Q: What chemical problem does this site pose for a binder?

A: It mixes grease with charge. The target, a transcriptional repressor from Cohnella, offers a nonpolar strip from Val7, Val11, Met26 and Leu29, with Pro23, Phe51 and Phe53 on nearby loops. Around it stand positive Arg20, Arg30, Arg50 and Lys15, and negative Glu27 and Glu34. A binder has to cover the grease while matching the charges.

Q: Here are the sequences. The target: MRENWSVEEIVGRFKDRGMRMTPQRMEVLRLLTEMSHPTAEQLFEKVHARFPFVSQATIYNTLRALKEIGVVAELAGGGQRVLHYEMASGERCHFTCRSCGQIRDVETDEPPIAKDLPKLHGSYRIEDYRLELFGVCPECAEGT
The starting binder, which is the first parent sequence: QSLLERLRFMQQLMIVAYVVYLEMKEEELDEKEGVTEEEFKAWMKEMEAEYQQMLKEEAEREAQ

The predicted pose of the binder on its target:
């Protein structure tokens, strides 16, 4: 699990795959640091505002490439059918409110489940994990 | 702190963008992947302006 990515490291991984870092790809990365768990459509709308000739396919291909090199993570919201994205970082706990649909980073006092991973039967090689919580956020609970 | 992390990332991004821009000029690949040299320069200018605005906002926050 990586805590933070340097831009130089991301560019290096792109070059290793024969991909050039471009302004539209840099804009996607910038937006991922500013927006709270955006969808591909939300990213496209913002990038398109700066680069009117950029297609939706370019956004999806950029996100796919970033995911393949491990820089970006895909999040599936609880009751939502649309994928959300974030810069991949260390041990994070996400909370999805079933009432409003918001996805949040929540902080815990200790690593979420580092020592309590279930024992698996078989020869599985675990390469990563992610903790997702579902429920009712504080704002929605007060509004009920 | 989140603003400081964004400032650091933006500074890195501008440095890398300048390097990529120079590589594009040397290779004469100004229209590769649908981005012109002019669009690249405009984007870098806008990023510099946003970075300076973020520094101003951070300085104002610290003064309060």
């Amino acid at each position: 699990m990586r805590e933070n990515w340097s831009v130089e490291e991301i560019v290096g991984r792109f070059k290793d795959r024969g991909m050039r870092m471009t302004p539209q790809r840099m804009e996607v990365l910038r937006l991922l640091t500013e927006m709270s768990h955006p969808t591909a459509e939300q990213l496209f709308e913002k990038v398109h505002a700066r680069f009117p000739f950029v297609s939706q396919a370019t956004i999806y291909n950029t996100l796919r490439a970033l995911k393949e090199i491990g820089v970006v993570a895909e999040l599936a919201g609880g009751g939502q059918r649309v994928l959300h994205y974030e810069m991949a970082s260390g041990e994070r706990c996400h909370f999805t409110c079933r009432s409003c649909g918001q996805i949040r980073d929540v902080e815990t006092d200790e690593p979420p489940i580092a020592k309590d991973l279930p024992k698996l039967h078989g020869s599985y090689r675990i390469e990563d994990y992610r903790l997702e919580l579902f429920g009712v956020c504080p704002e929605c609970a007060e509004g009920t | 702190q989140s603003l400081l992390e964004r400032l650091r990332f933006m500074q890195q991004l501008m440095i890398v963008a300048y390097v990529v821009y120079l590589e594009m000029k040397e290779e004469e690949l100004d229209e590769k992947e649908g981005v012109t040299e002019e669009e690249f320069k405009a984007w870098m200018k806008e990023m510099e302006a946003e970075y300076q605005q973020m520094l101003k906002e951070e300085a104002e926050r610290e003064a309060q």
How does the binder sit, and how far can we trust what follows?

A: It has 64 residues in two helices joined by a loop, and both helices and the loop touch the target. The structures and the effects of swaps alike come from computation, including scoring of the interface, and not from experiment. Whether any of these designs really binds is unknown.

Q: Take a candidate with Arg6Leu + Glu33Asn + Phe40His + Glu46Arg. Position 6 is in helix 1, 33 in the loop, 40 and 46 in helix 2.

A: The set is predicted to diminish binding greatly. In the parent sequence, Arg6 lies against target Glu34, Glu33 touches target Thr22, Phe40 covers target Pro23 and Met26, and Glu46 forms a salt bridge with target Arg50. The model finds no dependable placement for the variant, so its new contacts are unknown. One likely contributor is Glu46Arg, which sets positive charge near a positive arginine, but four swaps came together and none can be singled out.

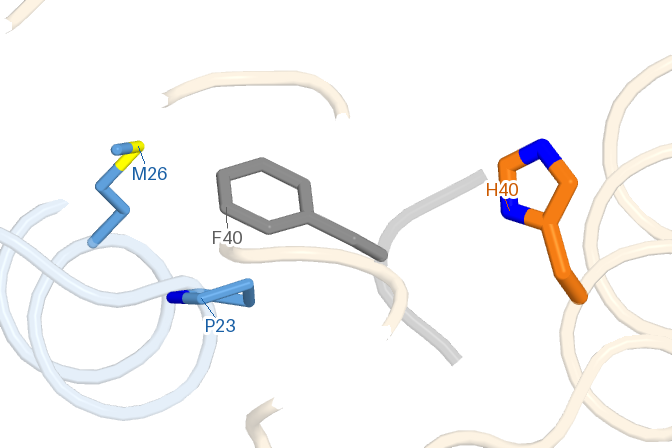
Close-up of Phe40His, the variant laid onto the earlier design's pose, with the old side chain gray, the new one orange, and the target's Pro23 and Met26 blue. Dashes in these pictures mark polar contacts in a single prediction; the text counts only contacts that most of the models share.

Q: Back to the parent sequence, with one swap in helix 2: Trp43Gln.

A: This is predicted to be very harmful. Trp43 packs against target Met26, Arg50 and Phe51 and hydrogen-bonds to target Glu27. The complex with Gln43 can't be modelled with confidence. Because the swap stands alone, the loss belongs to it, probably because glutamine lacks the broad aromatic surface that covers this patch.

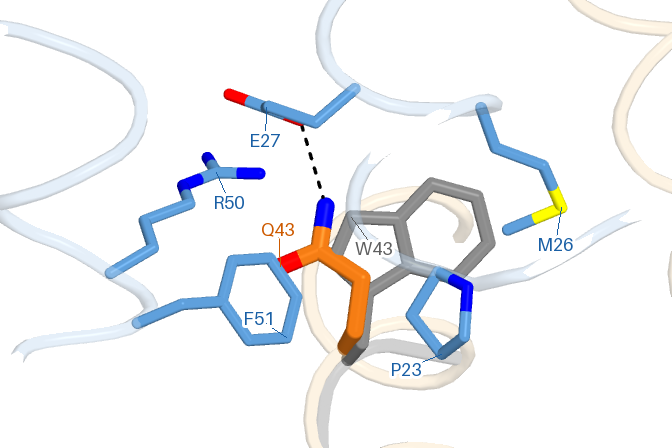
Close-up of Trp43Gln with the target's Pro23, Met26, Glu27, Arg50 and Phe51.

Q: Next, Val20Pro + Glu33His + Phe40Leu + Glu46Phe, where Val20 is in helix 1.

A: Binding is predicted to fall steeply. Val20 packs on target Met21 and Met26, and Glu33 also makes a hydrogen bond from its backbone to target Gln24. Phe40 and Glu46 have the roles already described. No reliable pose emerges for the variant. Proline tends to disrupt a helix, which may matter at position 20, though the other three swaps could share the blame.

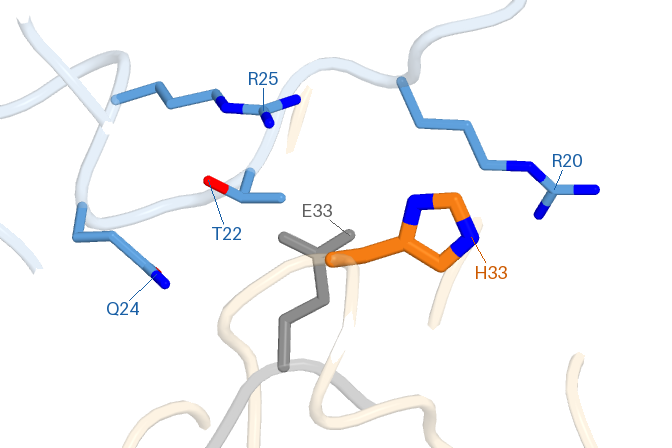
Close-up of Glu33His with the target's Arg20, Thr22, Gln24 and Arg25.

Q: And Arg6Ala + Gln12Asn + Phe40Tyr + Glu50Arg, with 6 and 12 in helix 1 and 40 and 50 in helix 2?

A: Predicted to be harmful, and by a wide margin. The side chain of Gln12 hydrogen-bonds to the backbone of target Val7, and Glu50 pairs with target Arg30 while sitting near the like charge of target Glu34. The model gives no trustworthy contacts for the replacements. Arg50 would probably repel target Arg30, but this bundle can't show how much that counts.

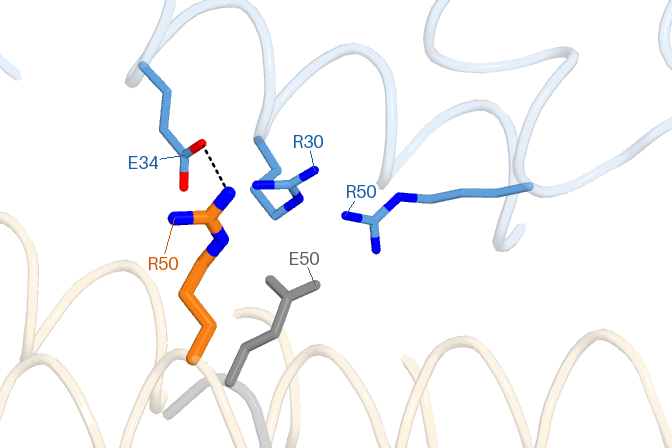
Close-up of Glu50Arg with the target's Arg30, Glu34 and Arg50.

Q: Consider Gln12Trp + Ala17Phe + Phe40Tyr + Glu46Gly. Ala17 is in helix 1.

A: This candidate is predicted to diminish binding severely. Gln12 holds the backbone of target Val7, and small Ala17 rests on target Met26. With the swaps in place, the docking becomes uncertain. Two much larger side chains on helix 1 may not fit where glutamine and alanine did, and glycine gives up the charge that pairs with target Arg50. The share of each swap stays open.

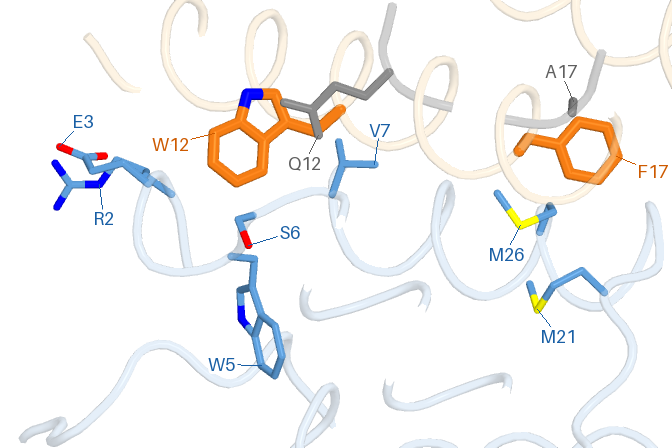
Close-up of Gln12Trp and Ala17Phe with the target's Arg2, Glu3, Trp5, Ser6, Val7, Met21 and Met26.

Q: What of a pair, Val20Pro + Glu50Asp?

A: It is predicted to be strongly harmful. Val20 gives up its place on target Met21 and Met26, and Glu50 is exchanged for a shorter acid opposite target Arg30. No clear binding arrangement is predicted. Aspartate keeps the negative charge, so the proline in mid-helix is the likelier culprit, though the pair doesn't prove it.

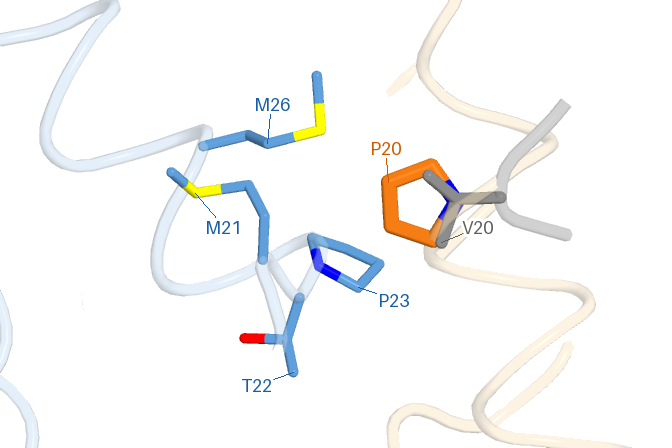
Close-up of Val20Pro with the target's Met21, Thr22, Pro23 and Met26.

Q: A single swap in helix 1: Phe9Gln.

A: Binding is predicted to drop sharply. Phe9 packs on target Val7, Leu29 and Thr33, and once it is replaced the model loses its hold on the pose. Here the cause is isolated: a polar side chain is probably a poor exchange for an aromatic one against this largely nonpolar surface.

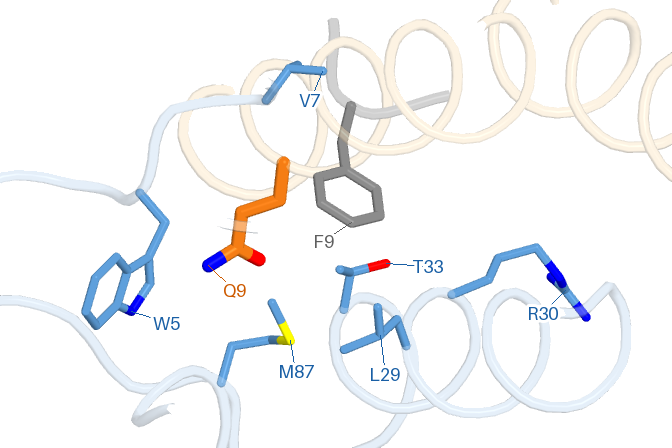
Close-up of Phe9Gln with the target's Trp5, Val7, Leu29, Arg30, Thr33 and Met87.

Q: Now Phe9Tyr + Ala17Gln + Glu27Ala + Glu33Gln. Glu27 is in the loop.

A: A large loss is predicted. Tyrosine keeps the ring at position 9 but adds a polar group, glutamine is bulkier than the alanine on target Met26, and Glu27Ala removes the partner of target Arg20. The variant's contacts can't be read with confidence. Any of these changes might hurt, and the bundle doesn't separate them.

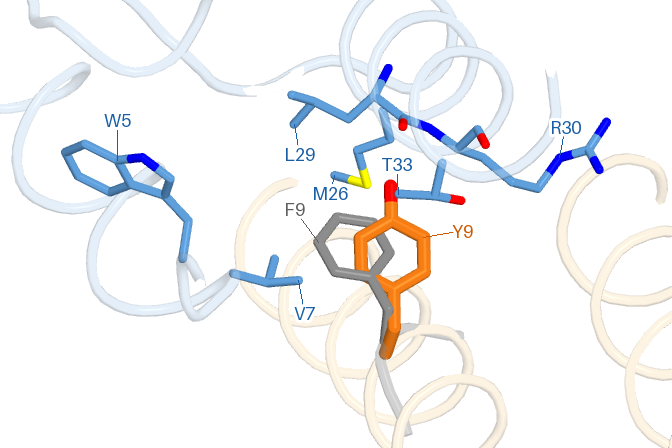
Close-up of Phe9Tyr, the variant laid onto the earlier design's pose, with the target's Trp5, Val7, Met26, Leu29, Arg30 and Thr33.

Q: One swap in the loop: Val35Met.

A: It is predicted to be harmless, leaving binding about where it was, and the parent sequence stays. Val35 packs on target Pro23, while Met35 reaches both Pro23 and Phe51. Elsewhere, Glu33 loses target Thr22 and Phe40 loses Pro23. The gains and losses may roughly cancel.

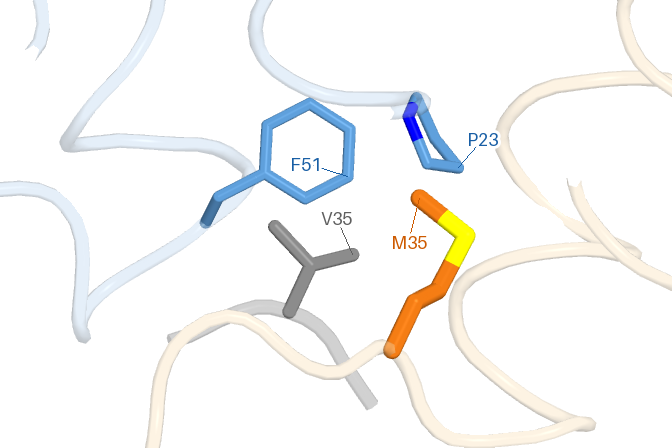
Close-up of Val35Met, the old binder laid onto the new pose, with the target's Pro23 and Phe51.

Q: Try Phe9Ile + Met10Glu + Val35Ala + Glu50Leu, with Met10 next to Phe9 in helix 1.

A: Predicted to weaken binding heavily. Met10 packs on target Arg30, the same residue that Glu50 pairs with. The new complex is not predicted with any certainty. Isoleucine is greasy but not aromatic, and leucine can't form a salt bridge, so both are plausible losses. Neither is proven by this set.

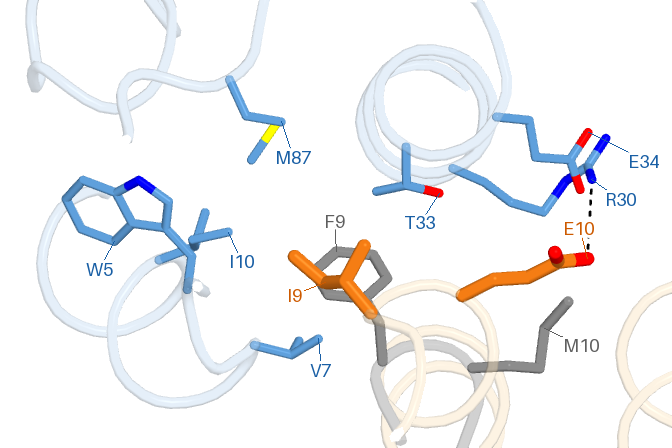
Close-up of Phe9Ile and Met10Glu with the target's Trp5, Val7, Ile10, Arg30, Thr33, Glu34 and Met87.

Q: Then Glu33Asp + Glu46Ser, one in the loop and one in helix 2.

A: Together they are predicted to boost binding, and both carry forward into a new parent sequence. Asp33 keeps the backbone hydrogen bond to target Gln24 but drops the contact with Thr22. Ser46 trades the salt bridge with target Arg50 for a hydrogen bond. Val16, in helix 1, now also packs on target Met26. The local contacts don't plainly explain the gain, and it can't be divided between the two swaps.

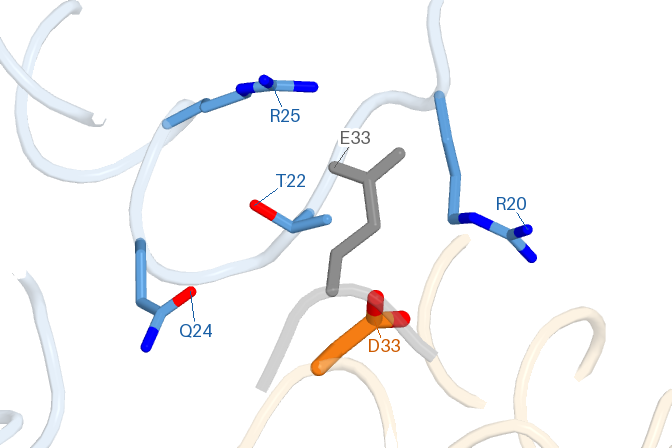
Close-up of Glu33Asp with the target's Arg20, Thr22, Gln24 and Arg25.

Q: On that parent sequence, test Gln1Met + Gln12Ser + Glu23Lys + Trp43Leu. Position 1 is at the flexible start; 12 and 23 are in helix 1.

A: The set is predicted to be harmful, though less drastically than many above. Met1 gains packing on target Asn4. Ser12 still touches target Val7 but loses the hydrogen bond to its backbone. Lys23 can't keep the salt bridge that Glu23 has with target Lys15, since both are positive. Leu43 loses target Met26, Phe51 and the hydrogen bond to Glu27. The losses probably outweigh the one gain, with no way to rank them here.

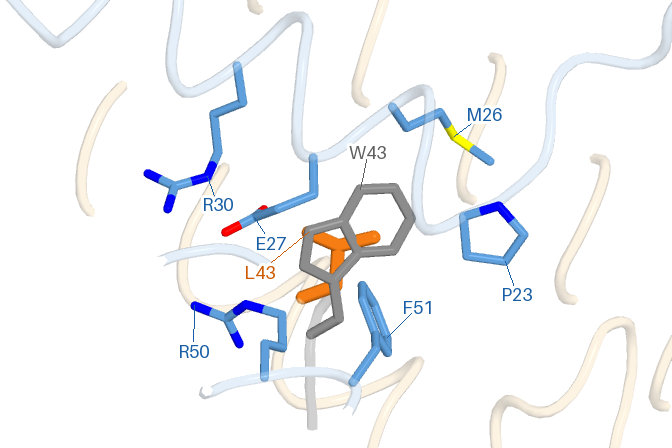
Close-up of Trp43Leu with the target's Pro23, Met26, Glu27, Arg30, Arg50 and Phe51.

Q: What about Glu39Leu + Trp43Phe, both in helix 2?

A: Binding is predicted to suffer badly. Leu39 actually adds target Pro23 and Phe53 to the contact with Phe51 that Glu39 has. Phe43 keeps most of the packing of Trp43 but loses target Arg50 and the hydrogen bond to Glu27. That lost polar contact may matter, since phenylalanine can't replace it, but the two swaps aren't separated.

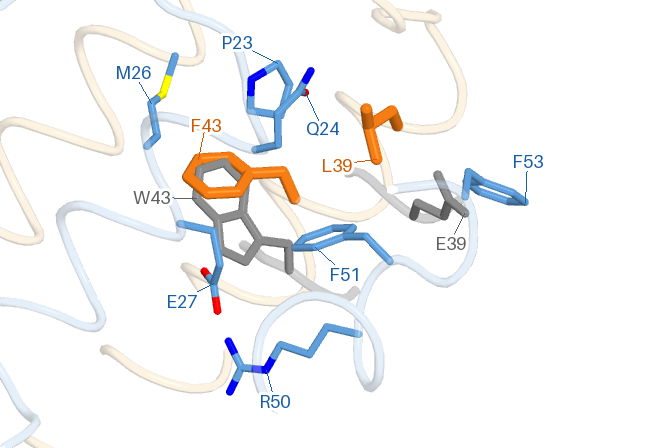
Close-up of Trp43Phe and Glu39Leu with the target's Pro23, Gln24, Met26, Glu27, Arg50, Phe51 and Phe53.

Q: Gln1Met by itself?

A: It is predicted to be helpful, and Met1 joins the parent sequence. Gln1 makes only passing contact with target Thr33, whereas Met1 packs against it. Methionine's less polar side chain probably suits that contact better, and with a single swap the gain is its own.

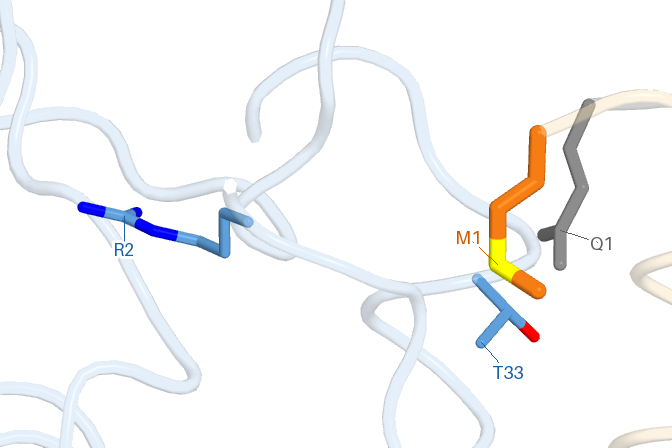
Close-up of Gln1Met with the target's Arg2 and Thr33.

Q: Next, Glu27Asp in the loop.

A: No real change in binding is predicted, so Glu27 stays. Glu27 forms a salt bridge with target Arg20; the shorter Asp27 hardly reaches it. Leu13, in helix 1, gains contact with target Met26, which may offset the loss.

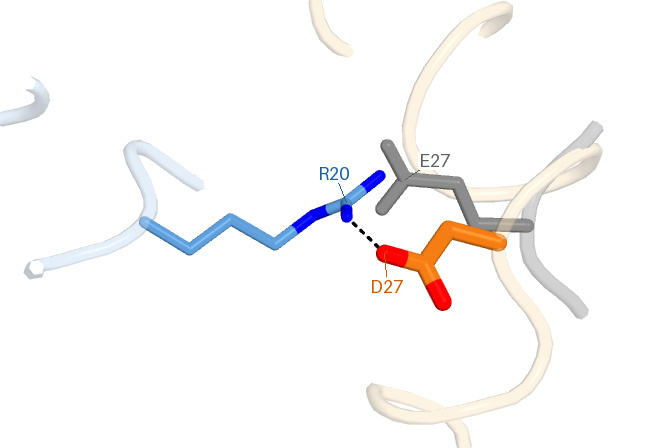
Close-up of Glu27Asp with the target's Arg20.

Q: Arg6Leu + Val16Trp + Ala17Trp + Met54Lys, the first three in helix 1 and the fourth in helix 2?

A: Predicted to diminish binding by a large amount. In the parent sequence, the side chain of Arg6 hydrogen-bonds to the backbone of target Thr33, Val16 packs on target Val7 and Met26, and Ala17 on Met26. Met54 has no lasting contact. The model can't place this variant securely. Two neighboring tryptophans are probably too bulky for the space, but the blame remains shared.

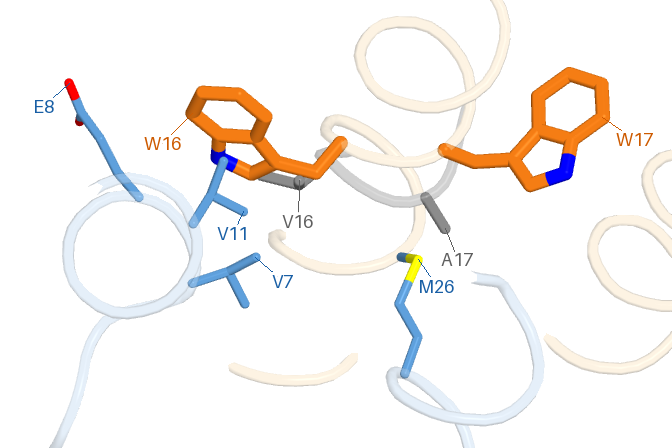
Close-up of Val16Trp and Ala17Trp with the target's Val7, Glu8, Val11 and Met26.

Q: And Trp43Leu alone?

A: The swap is predicted to be very harmful in its own right. Leu43 still packs on target Pro23, Glu27 and Phe51, but loses Met26, Arg50 and the hydrogen bond to Glu27. Further off, Val20 loses target Met21 and Thr22, and Glu23 loses its salt bridge with Lys15. Leucine is greasy, yet it has neither the ring system nor the polar group of tryptophan.

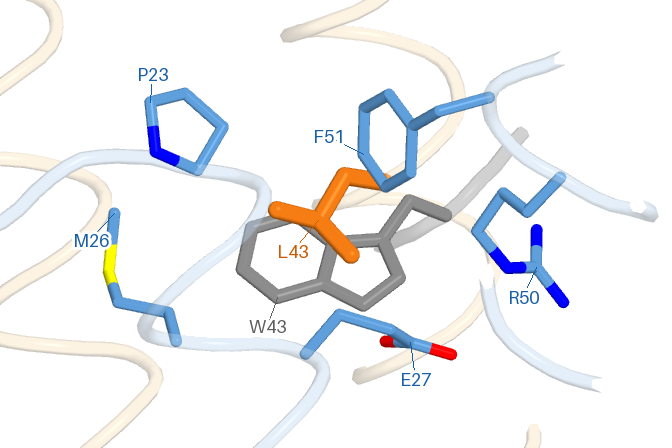
Close-up of Trp43Leu with the target's Pro23, Met26, Glu27, Arg50 and Phe51.

Q: Consider Arg6Lys + Gln11Lys + Lys32Glu + Gly34Tyr, two swaps in helix 1 and two in the loop.

A: As a set they are predicted to boost binding, and all four are carried forward. Lys6 loses the hydrogen bond to the backbone of target Thr33, and position 11 has no steady contact before or after. The loop gains more. Glu32 hydrogen-bonds to target Ser55 and Thr58, and its backbone bonds to Gln24. Tyr34 packs on target Phe53 and also makes a backbone hydrogen bond to Gln24. These new contacts probably drive the gain, though the swaps weren't tested apart.

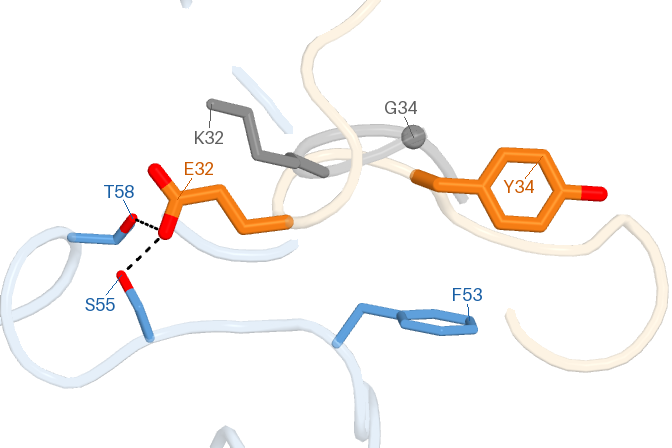
Close-up of Lys32Glu and Gly34Tyr with the target's Phe53, Ser55 and Thr58.

Q: Which design stands as the overall best?

A: This one, with Gln1Met, Arg6Lys, Gln11Lys, Lys32Glu, Glu33Asp, Gly34Tyr and Glu46Ser. It is predicted to bind far better than the start. Its sequence: MSLLEKLRFMKQLMIVAYVVYLEMKEEELDEEDYVTEEEFKAWMKSMEAEYQQMLKEEAEREAQ

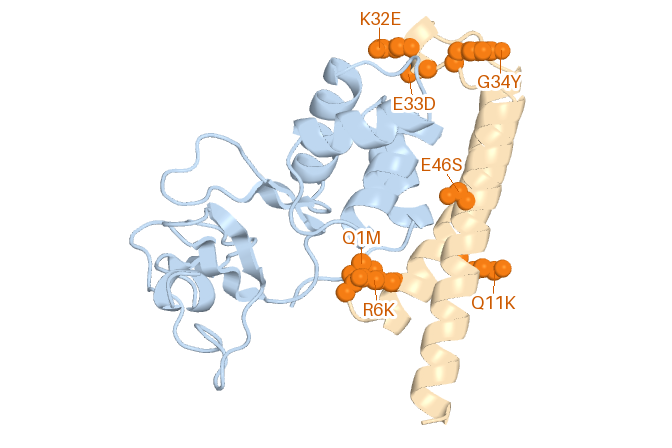
The whole final complex, target pale blue and binder pale orange, with the side chains that differ from the start as orange spheres.

Q: So what does this target want from a binder?

A: The predictions favor an aromatic anchor at each end of the greasy strip. Position 43 calls for tryptophan: glutamine and leucine each fail alone, and phenylalanine fails alongside another swap. Position 9 favors phenylalanine. Glutamine fails there alone, while tyrosine and isoleucine appear only in losing sets.

Between them, helix 1 does best in the predictions with the modest side chains Val16, Ala17 and Val20 facing target Met26. Larger residues at 16 or 17 and proline at 20 are best avoided, though each was tried only in company. Gln12 is worth keeping for its bond to the backbone of target Val7, with the same caution.

In the loop, the predictions favor Glu32, Asp33 and Tyr34, which together reach target Gln24, Phe53, Ser55 and Thr58. Position 35 tolerates valine or methionine. At the start of the chain, Met1 helps on its own.

For charge, acids suit positions facing the target's basic residues: Glu23 by Lys15 and Glu50 by Arg30. Positive charge there is a poor bet, though it was tested only in sets. Not every salt bridge is precious, however. Shortening Glu27 costs little, and Ser46 sits in a winning pair after giving one up.